Residue Replacements in a Nanobody Against a WbqC-like Protein

The target is a WbqC-like protein from an unclassified Thalassospira, and the binder is a nanobody. No binding was ever measured: every structure and every effect below came out of a structure prediction model. Residues are numbered sequentially along each chain shown.

Target sequence: MKLGVMQPYFFPYMGYFDLIMKTDHWVVFDVVKYQSKSWMNRNRIQEANNGEQYISAPIIKKSGHIISEMQVLDFNRTAEKLLRQLNVYCNKAPYFDAVREMVANVFSECADDKLCSLNISGLRNVCRFLDIPFSYDVCSELDLDFSAVTHAGQWALEISKQLGASTYINPSGGVDLFDYQEWQSANIGIEFTRLPSLTFDVPHPFKFKPNLSIIDTLMWNTPETVVGYLQNLPTSRHPDALQ

Starting nanobody sequence: EVQLQASGGGLVQAGGSLRLSCAASGRTDSIIYMAWFRQAPGKEREFVTAIFPSTGSPSYTDSVKGRFTISRDNAKNTVYLEMNSLKPEDTAVYYCATTLDLWLFIATDKAMWNYWGQGTQVTVSS

The two are predicted to dock like this:
């Protein structure tokens, strides 16, 4: 079983979905402290006049709280504001109507006002829109034992060990997080995705910007184009292969 | 929450060396990564290097590999950038940055970094 583990990001960039596609199972990592100004409650989309703007889910501010405990401040207002912000694409992006509907479904399908529930609804709806499978567990619901964790690279190792993973797959940005002897000793493979470099034309007044929200990518590209590109991206095994 | 103070910039001739430092204060016990970015006039802020507190080798952008070395003094919550064999194209404002997120998905994307120092100017004369 190939395993992925990530914090639940708000409409993450397409590389997040590359990681989902390359794994058999996903663990939503919600058991550590929430970090302000993180990607869990914000992301970026196009702005007119050669800029970018944040989209966000404002949260109820609670110092020191665990990710699983975070709540959206005003769920309906968040939905209304995000859908209004998407109007920057109206009459410019070929897939505006379909993407806007997908975003509306994220909010209408969300079961409660928790930030994790919103982000899981986002991941589920984007995966449905892309027609890719998404098999997941929520880390806080798995009753895992983290008493052996002494550094940041061991969270994924302990999850992989206790779930019986043969291989763990991580984004390349975290390649320096791990002690590779620990992974070898556990007889668990560790692989890394590559940062996607898909470029595409956008009409004036927009300028192409890499690594925006998946919302932006799908405004300009069909699901088939995105999935076809991601399917051809390799993984690498060597920790020193960071480019 | 976290405050960063960068220092050590200056004017140096090509081939010369500088040492930058970035001291962290505030909620420093939650810091996972520390990094240096730079911004040349008229250009976007770009990744230079990052370091982890406990494992692995530091990562570097290709243009500085073998010339720059990042290091960390955990007792002082300070990160250093030793810059050797400096070139005029290294001229930029150098910013230190940190994130409190456990998973650094895209280290080279400036938007992944939560907290920034004010920057320090490095000028390399030809």
């Amino acid at each position: 079983m190939k395993l992925g583990v990530m914090q639940p990001y708000f409409f993450p960039y397409m590389g997040y979905f590359d990681l989902i596609m390359k794994t058999d199972h996903w663990v939503v990592f919600d058991v550590v402290k929430y970090q302000s100004k993180s990607w869990m409650n914000r992301n970026r989309i196009q702005e007119a006049n050669n800029g970018e703007q944040y989209i966000s889910a404002p949260i109820i501010k609670k110092s020191g709280h665990i990710i699983s405990e975070m709540q959206v401040l005003d769920f309906n207002r968040t939905a209304e504001k995000l859908l209004r912000q998407l109007n920057v694409y109206c009459n410019k992006a070929p897939y505006f109507d379909a993407v806007r509907e997908m975003v509306a479904n994220v909010f209408s399908e969300c079961a409660d006002d928790k930030l994790c529930s919103l982000n899981i609804s986002g991941l589920r709806n984007v995966c449905r829109f892309l027609d890719i499978p998404f098999s997941y567990d929520v880390c806080s619901e798995l009753d895992l034992d983290f008493s052996a964790v002494t550094h940041a690279g061991q969270w994924a190792l302990e999850i992989s060990k206790q779930l019986g993973a043969s291989t763990y797959i991580n984004p390349s940005g975290g390649v320096d997080l791990f002690d590779y002897q620990e992974w070898q000793s556990a007889n668990i493979g560790i692989e890394f995705t590559r940062l996607p470099s898909l470029t595409f034309d956008v009409p004036h007044p927009f300028k192409f910007k890499p690594n925006l929200s998946i919302i932006d990518t799908l405004m300009w590209n069909t699901p088939e184009t995105v999935v076809g590109y991601l399917q051809n991206l390799p993984t690498s095994r060597h920790p020193d292969a960071l480019q | 929450e976290v405050q960063l103070q960068a220092s050590g910039g200056g004017l140096v001739q090509a081939g010369g060396s500088l040492r930058l430092s970035c001291a962290a204060s505030g909620r420093t016990d939650s810091i996972i990564y520390m990094a240096w970015f730079r911004q040349a006039p008229g250009k976007e802020r770009e990744f230079v290097t990052a370091i982890f507190p406990s494992t692995g080798s530091p990562s570097y952008t290709d243009s500085v590999k073998g010339r720059f070395t990042i290091s960390r003094d955990n007792a002082k919550n300070t990160v250093y950038l030793e810059m050797n064999s400096l070139k005029p194209e290294d001229t930029a404002v150098y910013y230190c940055a940190t994130t409190l997120d456990l998973w650094l998905f895209i280290a080279t994307d400036k938007a992944m970094w939560n907290y920034w120092g004010q920057g320090t100017q490095v000028t390399v004369s030809s």

In the starting model, the long CDR3 did most of the work. Its Leu102, Trp103, Phe105 and Ile106 packed into a largely greasy surface that included target Met6, Tyr13, Phe29 and Trp155. Asp109 formed a salt bridge with target Arg44, and Asn114 hydrogen-bonded to the backbone of target Ser36 and Lys37. CDR1 and CDR2 covered the neighbouring patch around target Ala152, Asp176 and Leu177. Each mutant below was compared with the incumbent, the best design so far.

1. Asp101→Leu/Leu104→Asn, both in CDR3, seemed in the model to diminish affinity greatly, and the incumbent stayed. In the incumbent, Asp101 packed on target Gln35, and the backbone of Leu104 hydrogen-bonded to the backbone of target Gly174. The mutant had no reliable modelled pose, so its new contacts cannot be read. One replacement removed a charge and the other put a polar side chain in place of a greasy one; either may have hurt.

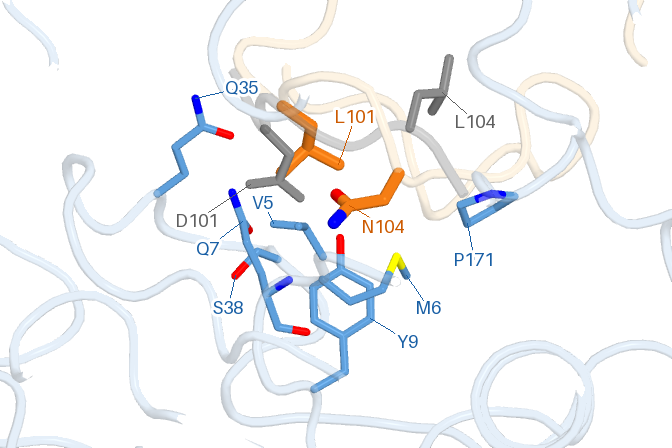
Close-up of Asp101→Leu/Leu104→Asn with target residues including Tyr9, Gln35 and Pro171; old side chains are gray, new ones orange and target residues blue. In every panel, a dashed line is a polar contact in that particular model; a bond that most other predictions lack is treated as absent in the text.

2. The binder bearing Phe105→Leu/Asn114→Ile was predicted to stick to the target about as well as the incumbent, which was kept. Leu105 still packed on target Met6, Tyr13 and Pro171, losing Gly15 and Tyr16 but gaining Tyr9. Ile114 kept its packing on target Lys37 but lost the side-chain hydrogen bonds to the backbone of Ser36 and Lys37. Leucine is also greasy, which may be why position 105 tolerated it.

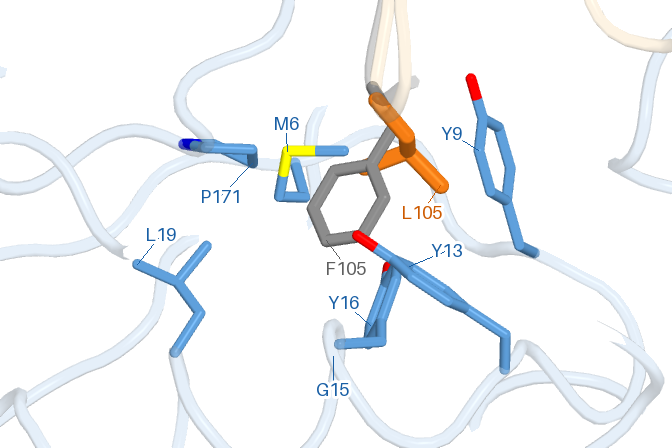
Close-up of Phe105→Leu with target residues including Met6, Tyr9, Tyr13 and Tyr16.

3. What Leu100→Pro/Leu102→Val/Ala107→Val produced, where the target was concerned, was weaker predicted binding, and the incumbent stayed. Leu100 had packed on target Gln35 and hydrogen-bonded to it through its backbone; Leu102 had packed on target Phe29, Val32, Ala152 and Trp155; Ala107 had made only slight contact with target Gly173. The mutant's pose was too uncertain to interpret. Valine is smaller than leucine and may have filled the space at 102 less well, though three edits came together.

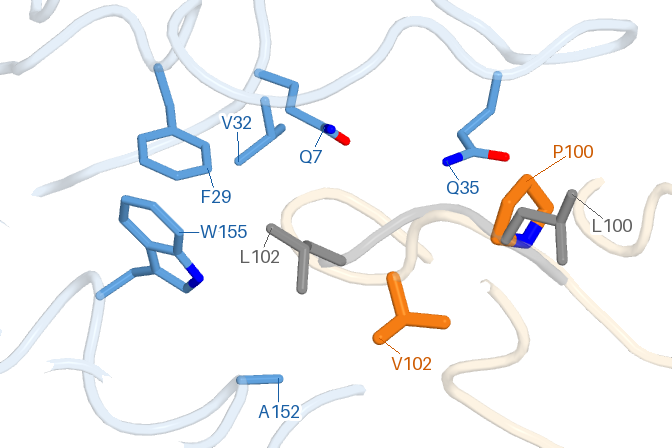
Close-up of Leu100→Pro/Leu102→Val, laid onto the earlier design's pose, with target residues including Phe29, Gln35 and Trp155.

4. Consider Phe52→Glu/Ile106→Leu. Relative to the incumbent, which was retained, the predicted affinity of this binder was lowered. Phe52, in CDR2, had packed on target Asp176, while Ile106, in CDR3, had packed on target Tyr13, Leu195 and Asn211. No trustworthy pose emerged for the mutant. Glutamate at 52 would bring a negative charge towards the negative Asp176, a likely source of repulsion.

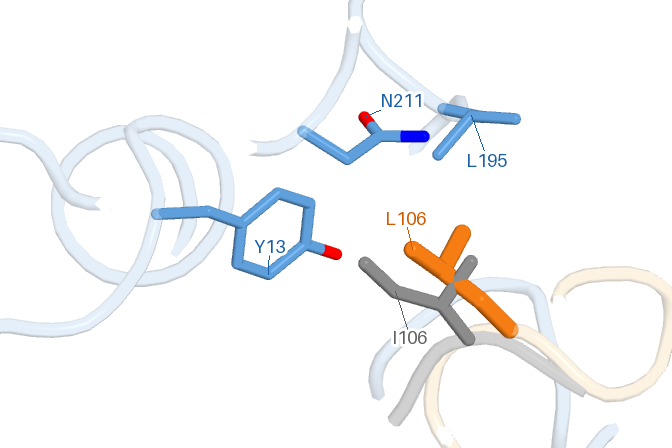
Close-up of Ile106→Leu with target Tyr13, Leu195 and Asn211.

5. Re: Ile32→Thr/Asp101→Gly/Leu104→Asn on this binder: it was predicted to bind the target much more loosely, and the incumbent stayed. Ile32, in CDR1, had packed on target Ala152; Asp101 and Leu104 had the contacts described in paragraph 1. Again the model could not settle the mutant. Threonine is more polar than isoleucine and may suit the greasy contact less, but the three effects cannot be separated.

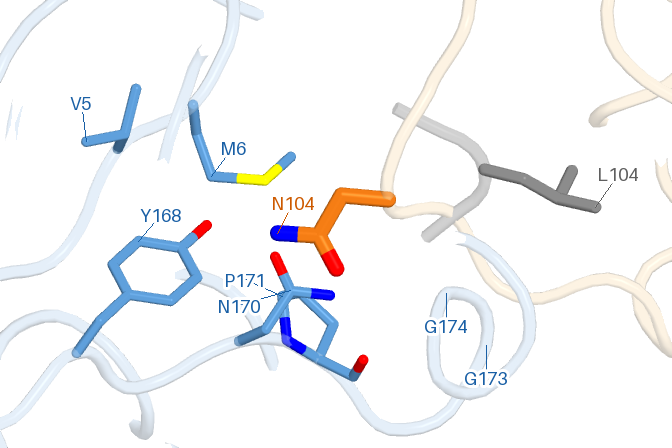
Close-up of Leu104→Asn, laid onto the earlier design's pose, with target residues including Met6, Pro171 and Gly174.

6. Think of Arg27→Lys/Gly56→Arg as a predicted downgrade to binding; neither replacement was carried forward. Arg27, in CDR1, had sat near target Lys33, a like charge, and lysine would keep that positive charge. Gly56, in CDR2, had no steady contact with the target. The mutant's pose was not dependable, and the contacts do not explain the loss.

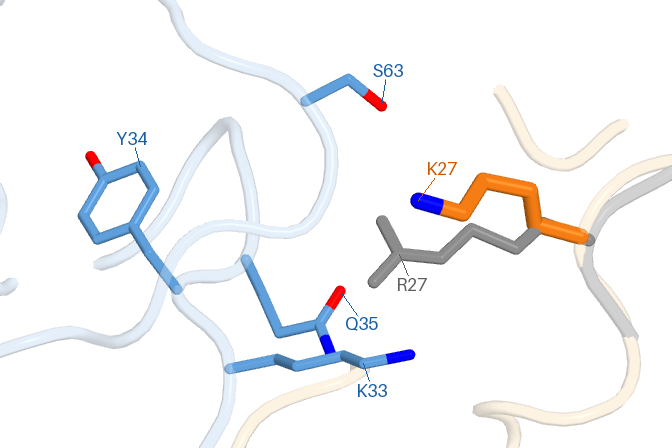
Close-up of Arg27→Lys with target residues including Lys33, Tyr34 and Gln35.

7. Trp103→Leu/Ala111→Trp, both in CDR3, seemed to diminish affinity in the model, so the incumbent stayed. Trp103 had packed on target Val5, Met6, Phe29 and Ala156, with a side-chain hydrogen bond to Tyr168 and a backbone one to Tyr9. Ala111 had packed on target Trp39. The mutant's contacts could not be read with confidence. Leucine has no aromatic ring and cannot hydrogen-bond through its side chain, which may have cost binding at 103.

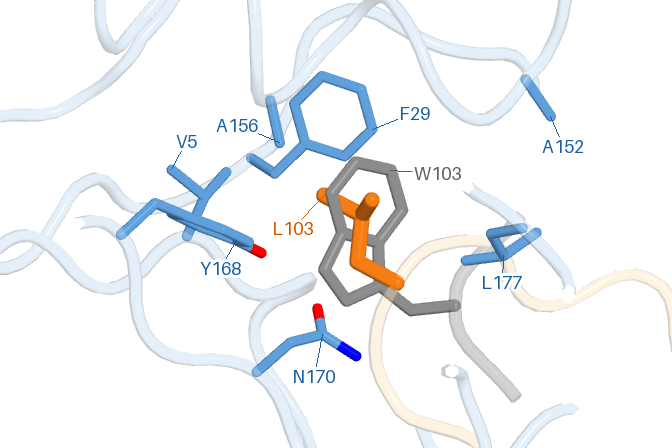
Close-up of Trp103→Leu with target residues including Val5, Phe29, Ala156 and Tyr168.

8. The binder bearing Trp103→Phe/Asn114→Gln was predicted to stick to the target better than the incumbent, and it became the new incumbent. Phe103 packed on target Val5, Met6, Gln7 and Phe29 and kept the backbone hydrogen bond to Tyr9, but lost the one to Tyr168. Gln114 kept a side-chain hydrogen bond to the backbone of target Ser36 only. Phenylalanine probably served because it stayed aromatic; the share due to each edit is unknown.

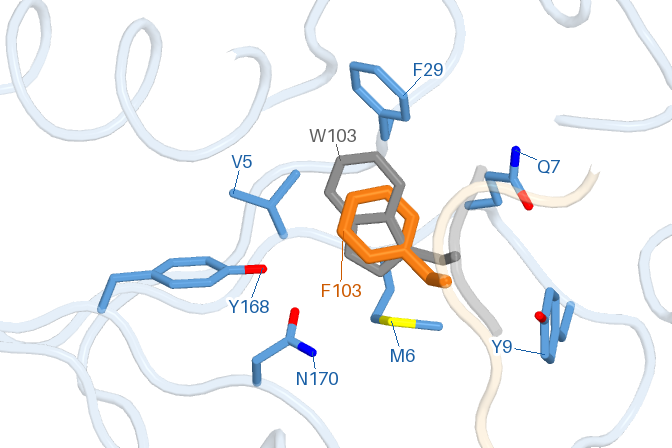
Close-up of Trp103→Phe with target residues including Val5, Gln7, Phe29 and Tyr168.

9. What Phe52→Tyr/Ser57→Gly/Ile106→Ala produced, where the target was concerned, was weaker predicted binding, and the incumbent stayed. Tyr52 packed on target Asp176 and Leu177 just as Phe52 had, and position 57 still only grazed Asp176. Ala106, however, kept Leu195 and lost target Tyr13 and Asn211. The smaller side chain probably filled less of that site. The hydrogen bond from Gln114 to target Ser36 also disappeared.

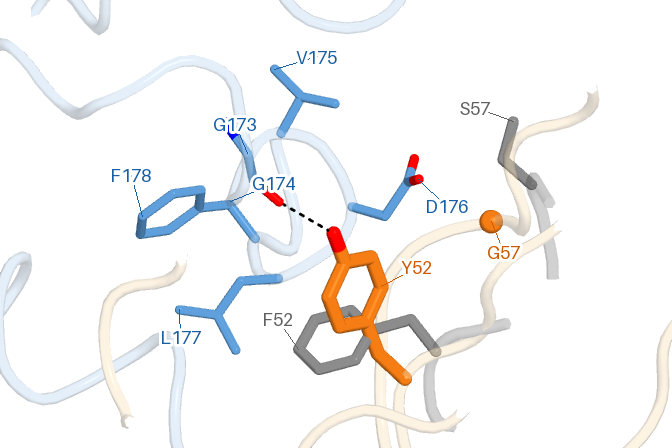
Close-up of Phe52→Tyr/Ser57→Gly with target residues including Gly174, Asp176 and Leu177.

10. Consider Phe52→Leu/Phe103→Trp/Gln114→Asn, which restored the starting residues at 103 and 114. Relative to the incumbent, which was kept, its predicted affinity was lowered. Leu52 packed on target Leu177 but no longer on Asp176. Trp103 kept only target Val5 and Phe29, without the backbone hydrogen bond to Tyr9. Asn114 hydrogen-bonded to the backbone of Lys37 instead of Ser36. The bulkier tryptophan may have fitted less well here, though the edits were not isolated.

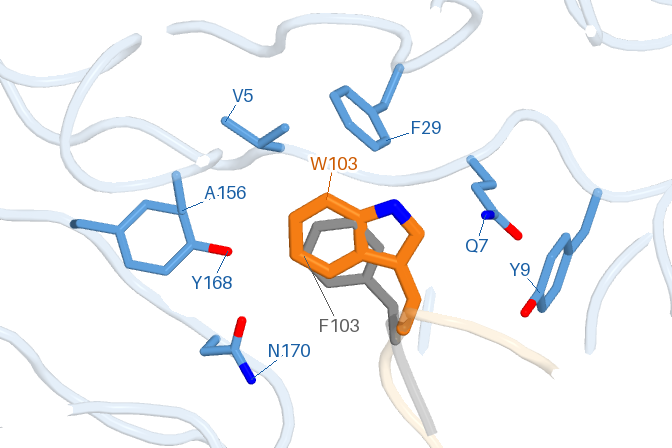
Close-up of Phe103→Trp with target residues including Val5, Tyr9, Phe29 and Tyr168.

11. Re: Phe52→Ala/Met112→Ser on this binder: it was predicted to bind the target much more tightly, and it became the incumbent. Ala52 kept target Asp176 but lost Leu177, and Ser112 merely grazed target Trp39, on which Met112 had packed. Elsewhere, Ile32 packed on target Ala152, and Asp176 gained hydrogen bonds from the side chain of Ser57 and the backbone of Ser59. A small residue at 52 may have left room for these, but Met112→Ser could also have contributed.

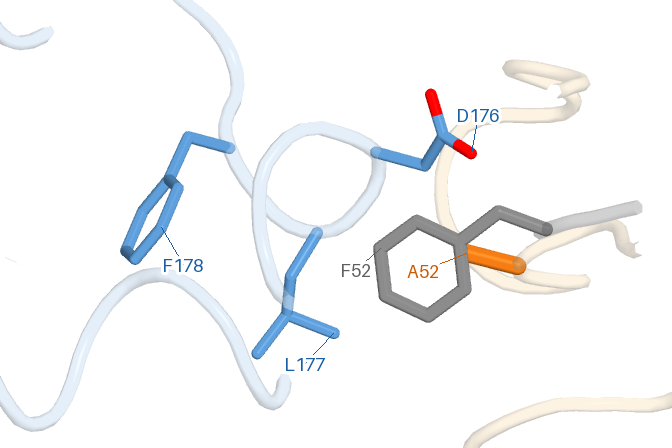
Close-up of Phe52→Ala with target Asp176, Leu177 and Phe178.

12. Think of Pro58→Ala/Phe105→Met/Ala107→Pro as a predicted upgrade to binding; all three were carried forward. Ala58, in CDR2, made the same slight contact with target Asp176 as Pro58. Met105 kept target Met6, Tyr9, Tyr16 and Pro171, exchanging Gly15 for Tyr13. Pro107 packed on target Gly173 and Leu242, where Ala107 had no steady contact. The added contact at 107 may have helped, but no edit was tested alone.

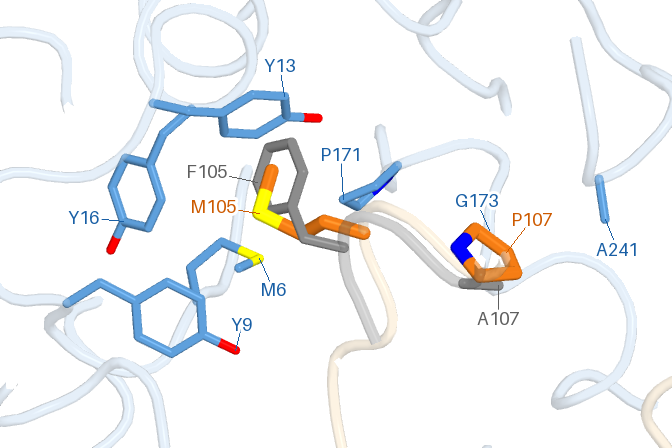
Close-up of Phe105→Met/Ala107→Pro with target residues including Met6, Tyr13, Tyr16 and Gly173.

13. Asp101→Ile/Leu102→Phe seemed in the model to diminish affinity greatly, and the incumbent stayed. Asp101 had by now a hydrogen bond to target Tyr9, and Leu102 packed on target Phe29, Val32, Ala152 and Trp155. The mutant's placement was unreliable. Isoleucine cannot make the side-chain hydrogen bond that aspartate can, and the larger phenylalanine may not have fitted at 102.

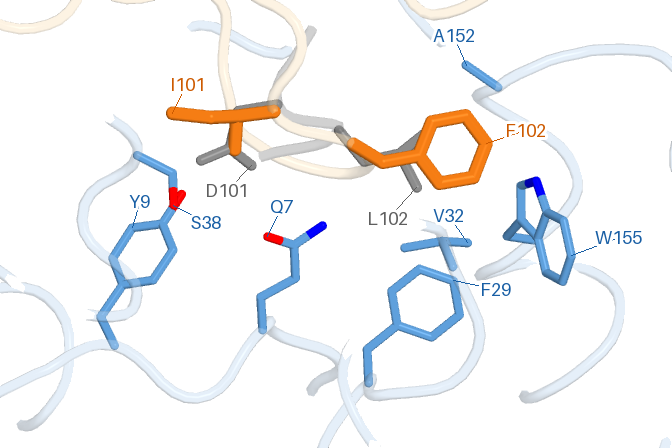
Close-up of Asp101→Ile/Leu102→Phe with target residues including Tyr9, Phe29, Ala152 and Trp155.

14. The binder bearing Ser59→Arg/Gln114→Tyr was predicted to stick to the target worse than the incumbent, which was kept. Arg59 formed a salt bridge with target Asp176 and side-chain hydrogen bonds to the backbone of Ser172 and Gly173, but the backbone hydrogen bond to Asp176 was lost. Tyr114 packed on target Gln35, Lys37 and Ser38 without the hydrogen bond to Ser36. The contacts gained do not account for the weaker prediction.

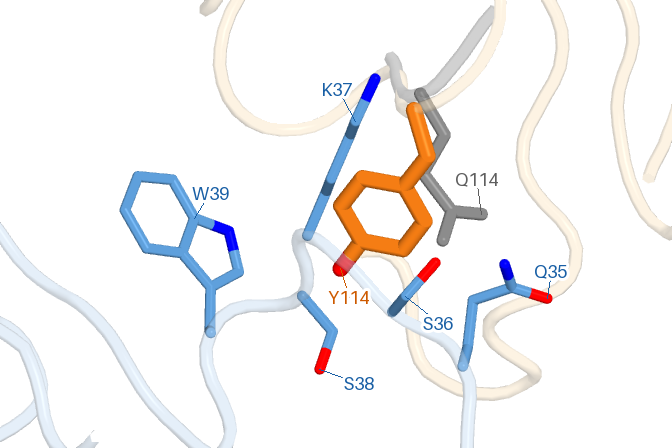
Close-up of Gln114→Tyr with target residues including Gln35, Ser36, Lys37 and Trp39.

The mutant of paragraph 12 therefore finished as the overall best, with a large predicted gain over the starting design. It carries Phe52→Ala, Pro58→Ala, Trp103→Phe, Phe105→Met, Ala107→Pro, Met112→Ser and Asn114→Gln.

Final nanobody sequence: EVQLQASGGGLVQAGGSLRLSCAASGRTDSIIYMAWFRQAPGKEREFVTAIAPSTGSASYTDSVKGRFTISRDNAKNTVYLEMNSLKPEDTAVYYCATTLDLFLMIPTDKASWQYWGQGTQVTVSS

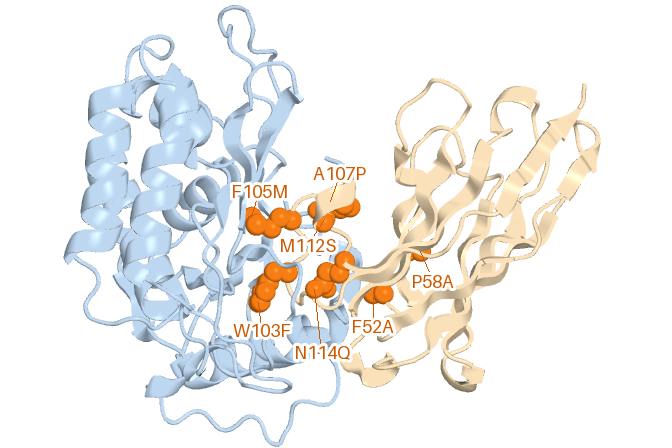
The whole final complex, with the target pale blue, the binder pale orange and the side chains that differ from the start shown as orange spheres.

What does this target want from a binder? The predictions favor a CDR3 that keeps greasy side chains on the target's greasy surface: leucine at 102, phenylalanine at 103, methionine at 105 and isoleucine at 106. Every replacement tried at 102 and 106 came with a loss, always alongside other edits. Position 105 was more forgiving. Asp101 is best kept, since all three mutants that lost it fell far behind, though never by that change alone. Leu104 looks similar, but was replaced only together with Asp101.

Around target Asp176, the predictions favor a small residue at 52 with serines at 57 and 59; glutamate, tyrosine and leucine at 52 all appeared in weaker mutants. At 114, glutamine, able to hydrogen-bond to the backbone of target Ser36, is the predicted choice. Proline at 107 looks useful, while valine there accompanied a loss. Finally, avoid judging a replacement by its count of new contacts: Arg59 gained a salt bridge in a mutant still predicted to bind less well.